Mutating a nanobody against an Aeromonas glycosyltransferase

The target is a glycosyltransferase family 4 protein from Aeromonas, or possibly one domain of it: MKKRCFNLAFIGRLDRHQKGLDFLTDVMKIVSERDDKFNYKLDVIGDGPYKNELIEQLSSVCNYSSNFSFCFHGWVENASNLMSQFDLIILPSRVEGIPTVLIEAIKNKVNIVAFNIDGVNKVLGPESLVTCFDTSMMADRIIDFCLSNIVTGYDKDYVDMLLNKDRFISEVFDAFNLSED

The starting nanobody, numbered sequentially along its chain: QVQLVESGGGLVQAGGSLRLSCAVSGRTDSILIMGWFRQAPGKEREFVAGIFWESGKTYVADSAKGRFTISRDNAKNSVYLQMDSLKPEDTALYYCAAIREGVIIVIGRPEHYVYWGQGTQVTVSS

This is the structural model for those sequences.
Amino acid sequence: MKKRCFNLAFIGRLDRHQKGLDFLTDVMKIVSERDDKFNYKLDVIGDGPYKNELIEQLSSVCNYSSNFSFCFHGWVENASNLMSQFDLIILPSRVEGIPTVLIEAIKNKVNIVAFNIDGVNKVLGPESLVTCFDTSMMADRIIDFCLSNIVTGYDKDYVDMLLNKDRFISEVFDAFNLSED
Amino acid sequence: QVQLVESGGGLVQAGGSLRLSCAVSGRTDSILIMGWFRQAPGKEREFVAGIFWESGKTYVADSAKGRFTISRDNAKNSVYLQMDSLKPEDTALYYCAAIREGVIIVIGRPEHYVYWGQGTQVTVSS
């Protein structure tokens, strides 16, 4: 007779400003306040300078919200192997190139919610893009993805182009024995 | 593996003070949170205070707020609970416990603490 639990994830470097980790705690607080019929678990996979502050802030949300919990894993090799465990990836970044998590989520058919920033907005369909930097709207979008049949769309031609570019660069490095450092 | 060893319990008069110590050994690099819990006879384990391992930020339960202080000595890998203005209702077995990476993190709930000490008895006489 337990409430259903939705499995959310953040995967990436724990950099406060670039990755919007200050937004992440606000978003999870709002989610827990606006939907009390279900439980939400956030898995945090990564490491970086904001690690300890993020854990403290998420712990504060847990103290006030019985329907929210989180798990911190640190850095995990091949995080793509974990993708099938998650209902939704949250990417609250202020600044991105093309993040690996975006491509891996698409390949594994895992839904994504992100702020509508340059780079990300060339890949993801509008259902996954939230007006920058409205944490209230992101919380509502998370709830919508968890409670409905919304599926993340993406620009297939653009993603295919990115995958060909990555393969070509890797082949050039291999062919010339270049260090990628 | 992490090992926790409490000390400092004993008998004290109401209004008195005790300082509990928890010596932490083993692989401490995975510890995120340390906590003190207590259990009186016939009651469930109760959160008393917690501390974030790296930052030293603390939380204290309402029943102990203003009377108990949790702290950490970085050089000695030890966690302390300073208990002042003790009352008979503080009589309990006191446990040190830890949350590590890879588990659900809720600072006030004992079921998420993976490592536990054996406990040290605190008895407050009226």
């Amino acid at each position: 007779m337990k409430k259903r639990c939705f499995n959310l994830a953040f995967i990436g470097r724990l950099d406060r400003h670039q990755k919007g980790l200050d937004f992440l705690t606000d978003v999870m607080k709002i989610v827990s306040e606006r939907d009390d019929k279900f439980n939400y678990k956030l898995d945090v996979i990564g490491d970086g300078p904001y690690k300890n502050e993020l854990i403290e802030q998420l712990s504060s949300v847990c103290n006030y919200s019985s329907n929210f919990s989180f798990c911190f894993h640190g850095w995990v090799e091949n995080a793509s192997n974990l993708m099938s465990q998650f209902d939704l990836i949250i990417l609250p970044s202020r600044v991105e190139g093309i993040p690996t998590v975006l491509i891996e989520a698409i390949k594994n058919k895992v839904n994504i919610v992100a702020f509508n920033i340059d780079g990300v907005n060339k890949v993801l369909g509008p259902e996954s893009l939230v007006t920058c930097f409205d944490t209230s709207m992101m919380a509502d979008r998370i709830i919508d993805f968890c409670l409905s049949n919304i599926v993340t769309g993406y620009d297939k031609d653009y993603v295919d182009m990115l995958l060909n570019k990555d393969r070509f660069i890797s082949e050039v490095f291999d062919a010339f024995n270049l260090s990628e450092d | 593996q992490v090992q926790l060893v409490e000390s400092g319990g004993g008998l004290v008069q109401a209004g008195g003070s005790l300082r509990l110590s928890c010596a932490v050994s083993g692989r401490t690099d995975s510890i995120l949170i340390m906590g003190w819990f207590r259990q009186a006879p016939g009651k469930e384990r109760e959160f008393v205070a917690g501390i974030f391992w790296e930052s030293g930020k603390t939380y204290v339960a309402d029943s102990a707020k203003g009377r108990f202080t949790i702290s950490r000595d970085n050089a000695k890998n030890s966690v302390y609970l300073q208990m002042d203005s003790l009352k008979p209702e503080d009589t309990a077995l006191y446990y040190c416990a830890a949350i590590r990476e890879g588990v659900i993190i809720v600072i006030g709930r004992p079921e998420h603490y993976v490592y536990w000490g054996q406990g040290t008895q605190v008895t407050v006489s009226s």

All structures and binding outcomes here are computed predictions, and none has been measured in an assay.

With asparagine in place of Leu32 in the nanobody's CDR1, does predicted binding match, exceed or fall short of that of the parent, the best design so far?

Result: It falls far short. Leu32 packs against the target's Ile55 and Phe72, while the asparagine design has no reliable bound position. A polar amide is probably a poor partner for these two greasy side chains. The starting sequence remains the parent.

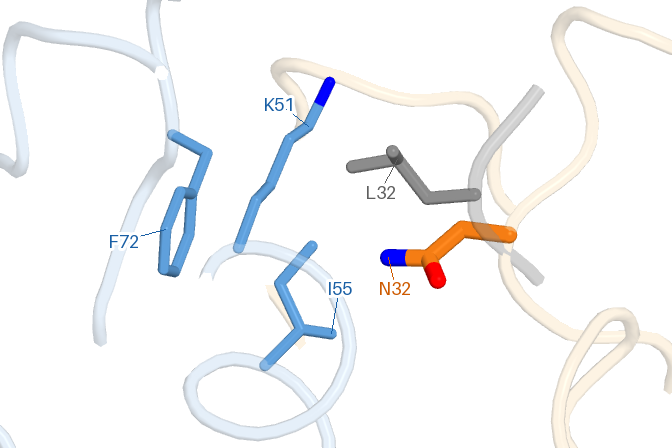
Asparagine in place of Leu32 near the target's Lys51, Ile55 and Phe72, with the old side chain gray, the new one orange and target residues blue. These views use one predicted model apiece and draw its polar contacts as dashes; the discussion ignores those that don't recur across predictions.

Is a design with arginine in place of Leu32 and phenylalanine in place of Tyr59, in CDR2, predicted to bind more or less avidly?

Result: Much less avidly. The parent's Tyr59 only grazes the target's Glu56, Ser60 and Asn63, and the new design cannot be placed with confidence. Putting a charge against the hydrophobic patch is a plausible cause, but the two mutations cannot be separated. Both are dropped.

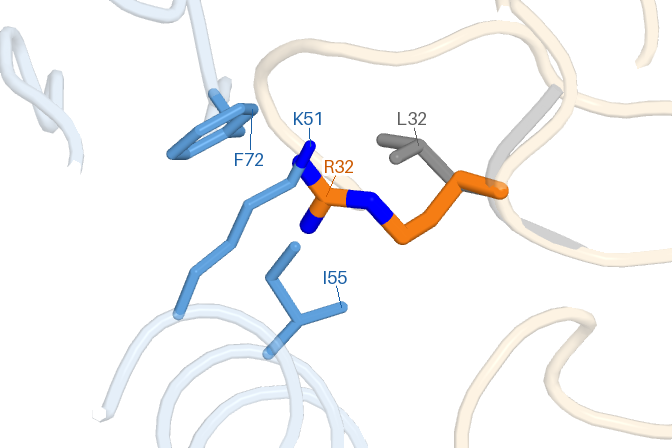
Arginine in place of Leu32, overlaid on the parent's pose, with the target's Lys51, Ile55 and Phe72.

Would glycine in place of Glu54, in CDR2, be likely to weaken the nanobody's hold?

Result: No, the predicted hold tightens. Glu54 rests against Asn52 on a target helix, which glycine hardly reaches. The lost contact does not explain a gain, though removing a negative charge near the target's Glu56, or letting the loop bend more freely, might. This design becomes the parent.

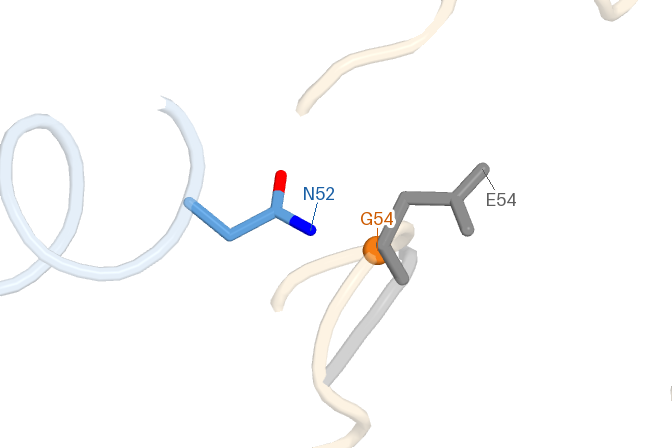
Glycine in place of Glu54, beside the target's Asn52.

How does predicted binding compare with the parent's when the nanobody has glutamine in place of Tyr59?

Result: It exceeds the parent's. Tyrosine merely brushes the target's Asn63, whereas glutamine forms a hydrogen bond with it. A flexible amide that can both donate and accept hydrogen bonds seems well matched to this polar spot. Gln59 is carried forward.

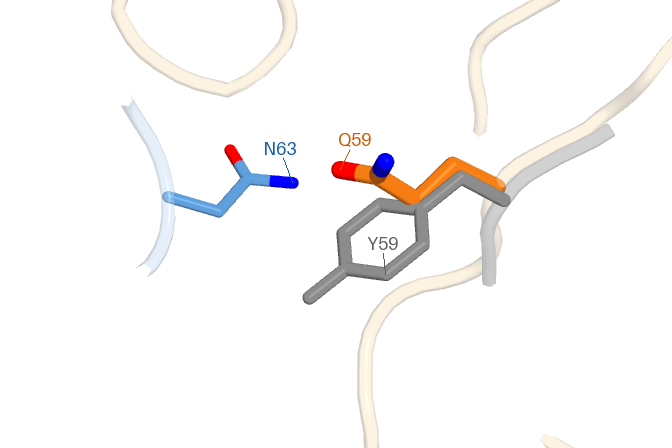
Glutamine in place of Tyr59, with the target's Asn63.

Does isoleucine in place of Val103, in CDR3, make for more or less avid binding in the model?

Result: Less avid. Both side chains only skim Phe70, Cys71 and Phe72 on a target strand. The extra carbon buys no new packing, and the contacts leave the decline unexplained. Val103 stays.

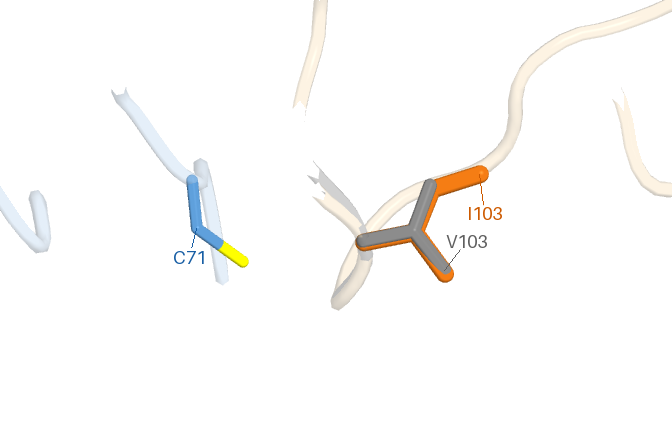
Isoleucine in place of Val103, next to the target's Cys71.

Is leucine in place of Ile105, also in CDR3, expected to compromise the hold?

Result: Yes, the predicted hold weakens. Ile105 makes a backbone-to-backbone hydrogen bond with the target's Phe70 and packs against Phe70 and Phe72. Leucine keeps both interactions with Phe70 but trades Phe72 for the target's Ile55. Isoleucine branches closer to the backbone, which favors an extended chain and may fit this strand better. The parent is unchanged.

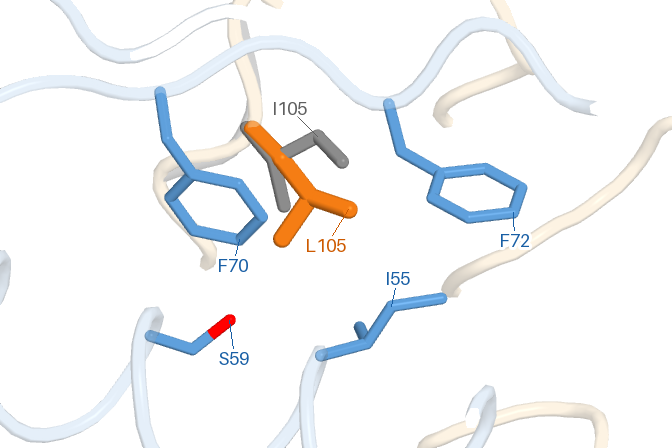
Leucine in place of Ile105, among the target's Ile55, Ser59, Phe70 and Phe72.

With aspartate in place of the neighboring Ile104, does the design keep, beat or fall below the parent's predicted binding?

Result: It falls below. In the parent, Ile104 lightly touches the target's Lys41, Ser69, Phe70 and Cys71. Aspartate packs against Lys41 and forms a salt bridge with it, and the nanobody's Val106 gains contact with the target's Cys62. These gains may not repay the cost of stripping water from a charge, or of losing a residue suited to an extended backbone. Ile104 is kept.

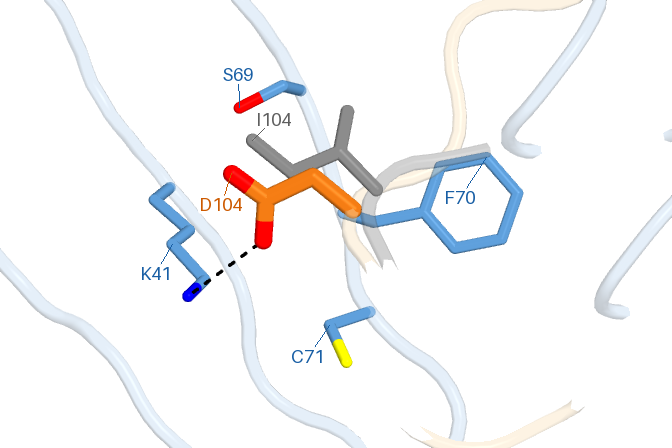
Aspartate in place of Ile104, with the target's Lys41, Ser69, Phe70 and Cys71.

Should we expect more or less avid binding with tyrosine in place of Leu32 and aspartate in place of Ser55, in CDR2?

Result: Far less avid, with no dependable pose predicted. In the parent, Leu32 sits on the hydrophobic patch and Ser55 hydrogen bonds to the target's Glu56. Tyrosine may be too bulky for the patch, and aspartate may repel the glutamate. Either or both could be responsible, and neither is kept.

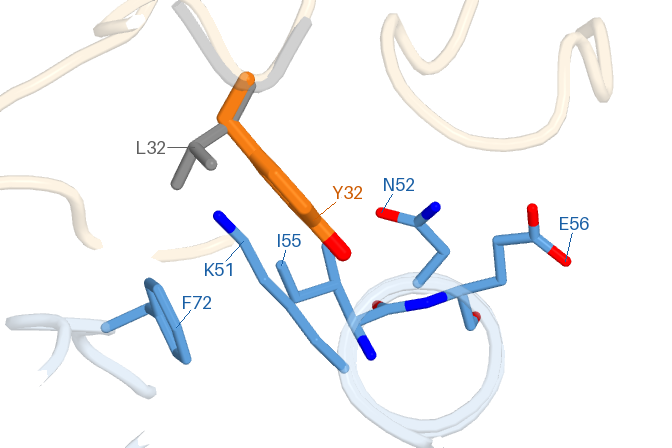
Tyrosine in place of Leu32, overlaid on the parent's pose, with the target's Lys51, Asn52, Ile55, Glu56 and Phe72.

Would asparagine in place of Val103 be likely to loosen the nanobody's grip?

Result: No, the predicted grip is about the same. Like valine, asparagine makes only glancing contact with the target's Phe70, Cys71 and Phe72. Since a polar residue is tolerated and the larger isoleucine fares worse, this position does not appear to depend on hydrophobic packing. The parent keeps valine.

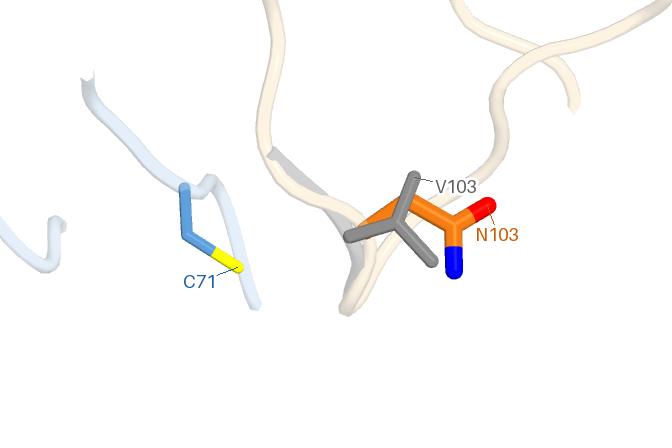
Asparagine in place of Val103, next to the target's Cys71.

Where does predicted binding stand with isoleucine in place of Leu32 and glycine in place of Ser55?

Result: Above the parent's. Ile32 packs on the target's Ile55 and Phe72 as leucine does, preserving the aliphatic contact. The nanobody's Gly55 gives up serine's hydrogen bond to the target's Glu56 and has only faint contact with that residue and Asn52. This comparison alone cannot assign the credit, and both mutations enter the new parent.

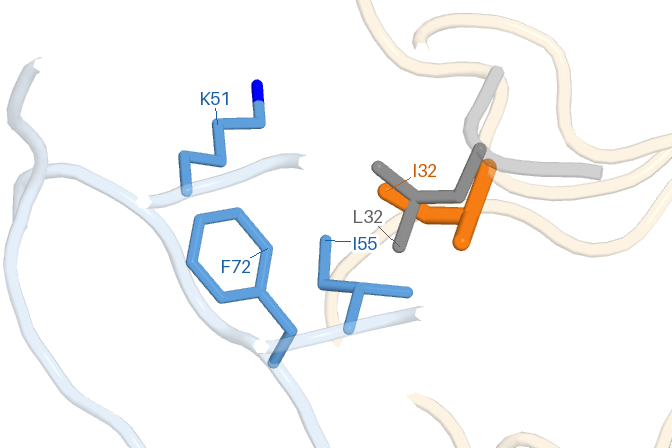
Isoleucine in place of Leu32, with the target's Lys51, Ile55 and Phe72.

With serine back in place of Gly55, and Ile32 retained, is the nanobody predicted to bind more or less avidly?

Result: Less avidly. The hydrogen bond to the target's Glu56 returns, yet the design fares worse, so glycine itself helps in this background. It may allow the CDR2 turn a backbone shape that is worth more than the bond. Gly55 stays.

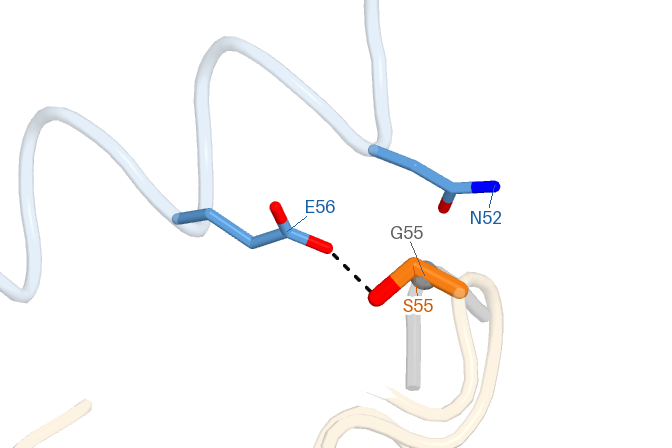
Serine in place of Gly55, with the target's Asn52 and Glu56.

Is histidine in place of Val106, in CDR3, likely to undermine the hold?

Result: No, the modelled hold gets firmer. In this parent Val106 has no consistent contact with the target, while histidine packs against Cys62 on the helix. The longer, flat side chain probably spans a gap that valine closes only in some designs. His106 joins the parent.

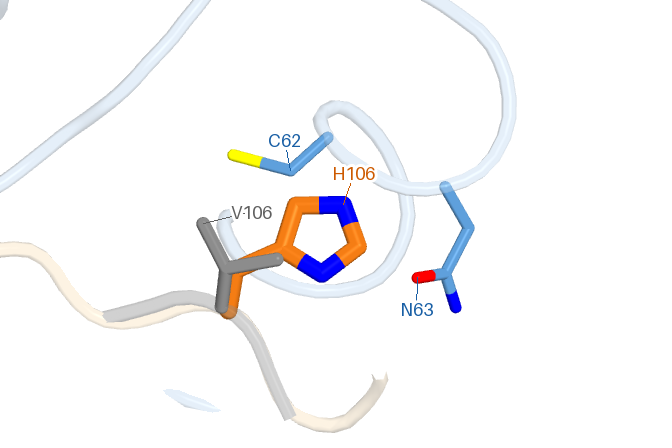
Histidine in place of Val106, with the target's Cys62 and Asn63.

Does asparagine in place of Glu101, in CDR3, preserve, raise or lower predicted binding?

Result: It roughly preserves it. Glu101 forms a salt bridge with the target's Lys51 and packs on Phe72, and asparagine keeps only the packing. The charge pair seems to add little, perhaps because water competes for both partners. With nothing gained, Glu101 remains.

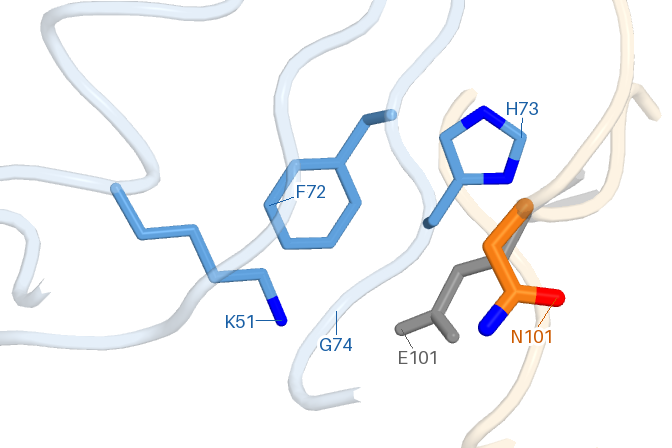
Asparagine in place of Glu101, with the target's Lys51, Phe72, His73 and Gly74.

Is the nanobody expected to bind more or less avidly with serine in place of Asp29, in CDR1?

Result: About equally avidly, by prediction. Neither residue makes lasting contact with the target, so the interface probably has little stake in this charge. The mutation is not adopted.

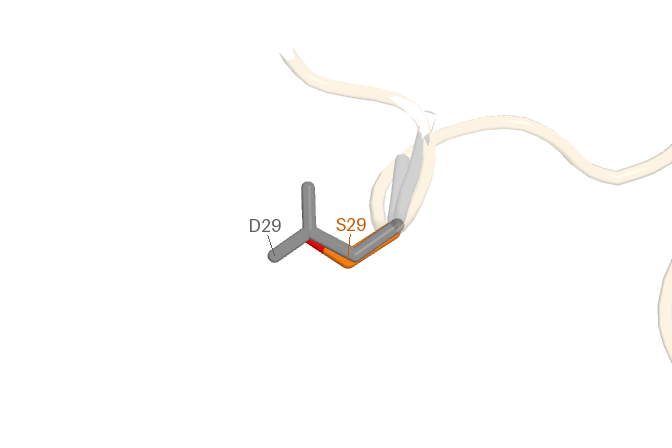
Serine in place of Asp29, with no target residue close enough to draw.

Would valine in place of Ile107, in CDR3, be likely to weaken the hold?

Result: No, the predicted hold hardly changes. Ile107 grazes the target's Ser59 and Asn63, and the shorter valine grazes only Ser59. The nanobody's Lys57 also gains a hydrogen bond involving the backbone with the target's Glu56, without a net benefit. Ile107 stays.

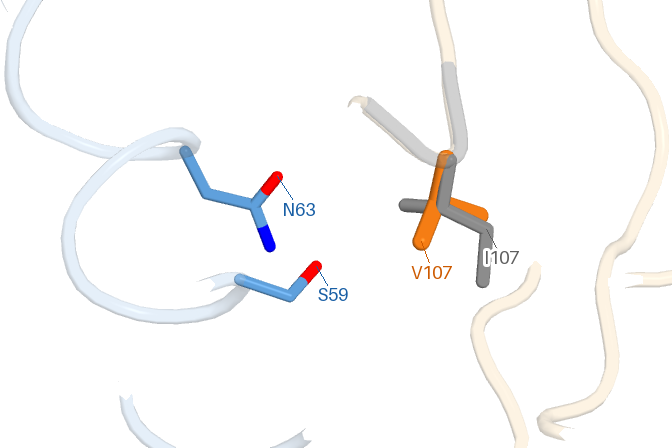
Valine in place of Ile107, with the target's Ser59 and Asn63.

The best design overall carries Ile32, Gly54, Gly55, Gln59 and His106. It is predicted to bind far better than the starting nanobody, and its interface is modelled with confidence.

Its sequence is: QVQLVESGGGLVQAGGSLRLSCAVSGRTDSIIIMGWFRQAPGKEREFVAGIFWGGGKTQVADSAKGRFTISRDNAKNSVYLQMDSLKPEDTALYYCAAIREGVIIHIGRPEHYVYWGQGTQVTVSS

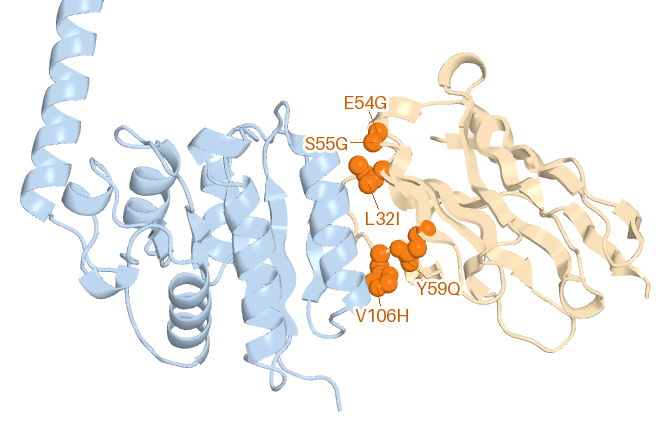
The final complex, with the target pale blue, the nanobody pale orange and the side chains that differ from the start as orange spheres.

The predictions favor a binder that engages a target strand and the nearby helix together. Along the strand, the nanobody's Gly102 and Ile105 make backbone hydrogen bonds to the target's Phe72 and Phe70, and its Ile104 packs on Cys71. Isoleucine is preferred to aspartate at binder position 104 and to leucine at 105. The nanobody's Glu101 also lies against Phe72, though its salt bridge appears dispensable.

On the helix, the target's Ile55 favors a medium-sized aliphatic partner, leucine or isoleucine, at binder position 32. The nanobody's Phe52 packs against the target's Ile55, Glu56 and Ser59, and its Lys57 against Glu56, although neither binder residue was varied. Farther along, the predictions favor glutamine at binder position 59 to hydrogen bond with Asn63, and histidine at 106 to reach Cys62. Glycine does best of the residues tried at binder positions 54 and 55, while 29 and 107 tolerate the small changes made.

The predictions argue against asparagine at binder position 32, and less certainly against arginine or tyrosine there, which appear only alongside other mutations. They also disfavor isoleucine at 103. Finally, they warn against choosing a residue just for a new polar bond: Asp104 and Ser55 each add one, and each lowers predicted binding.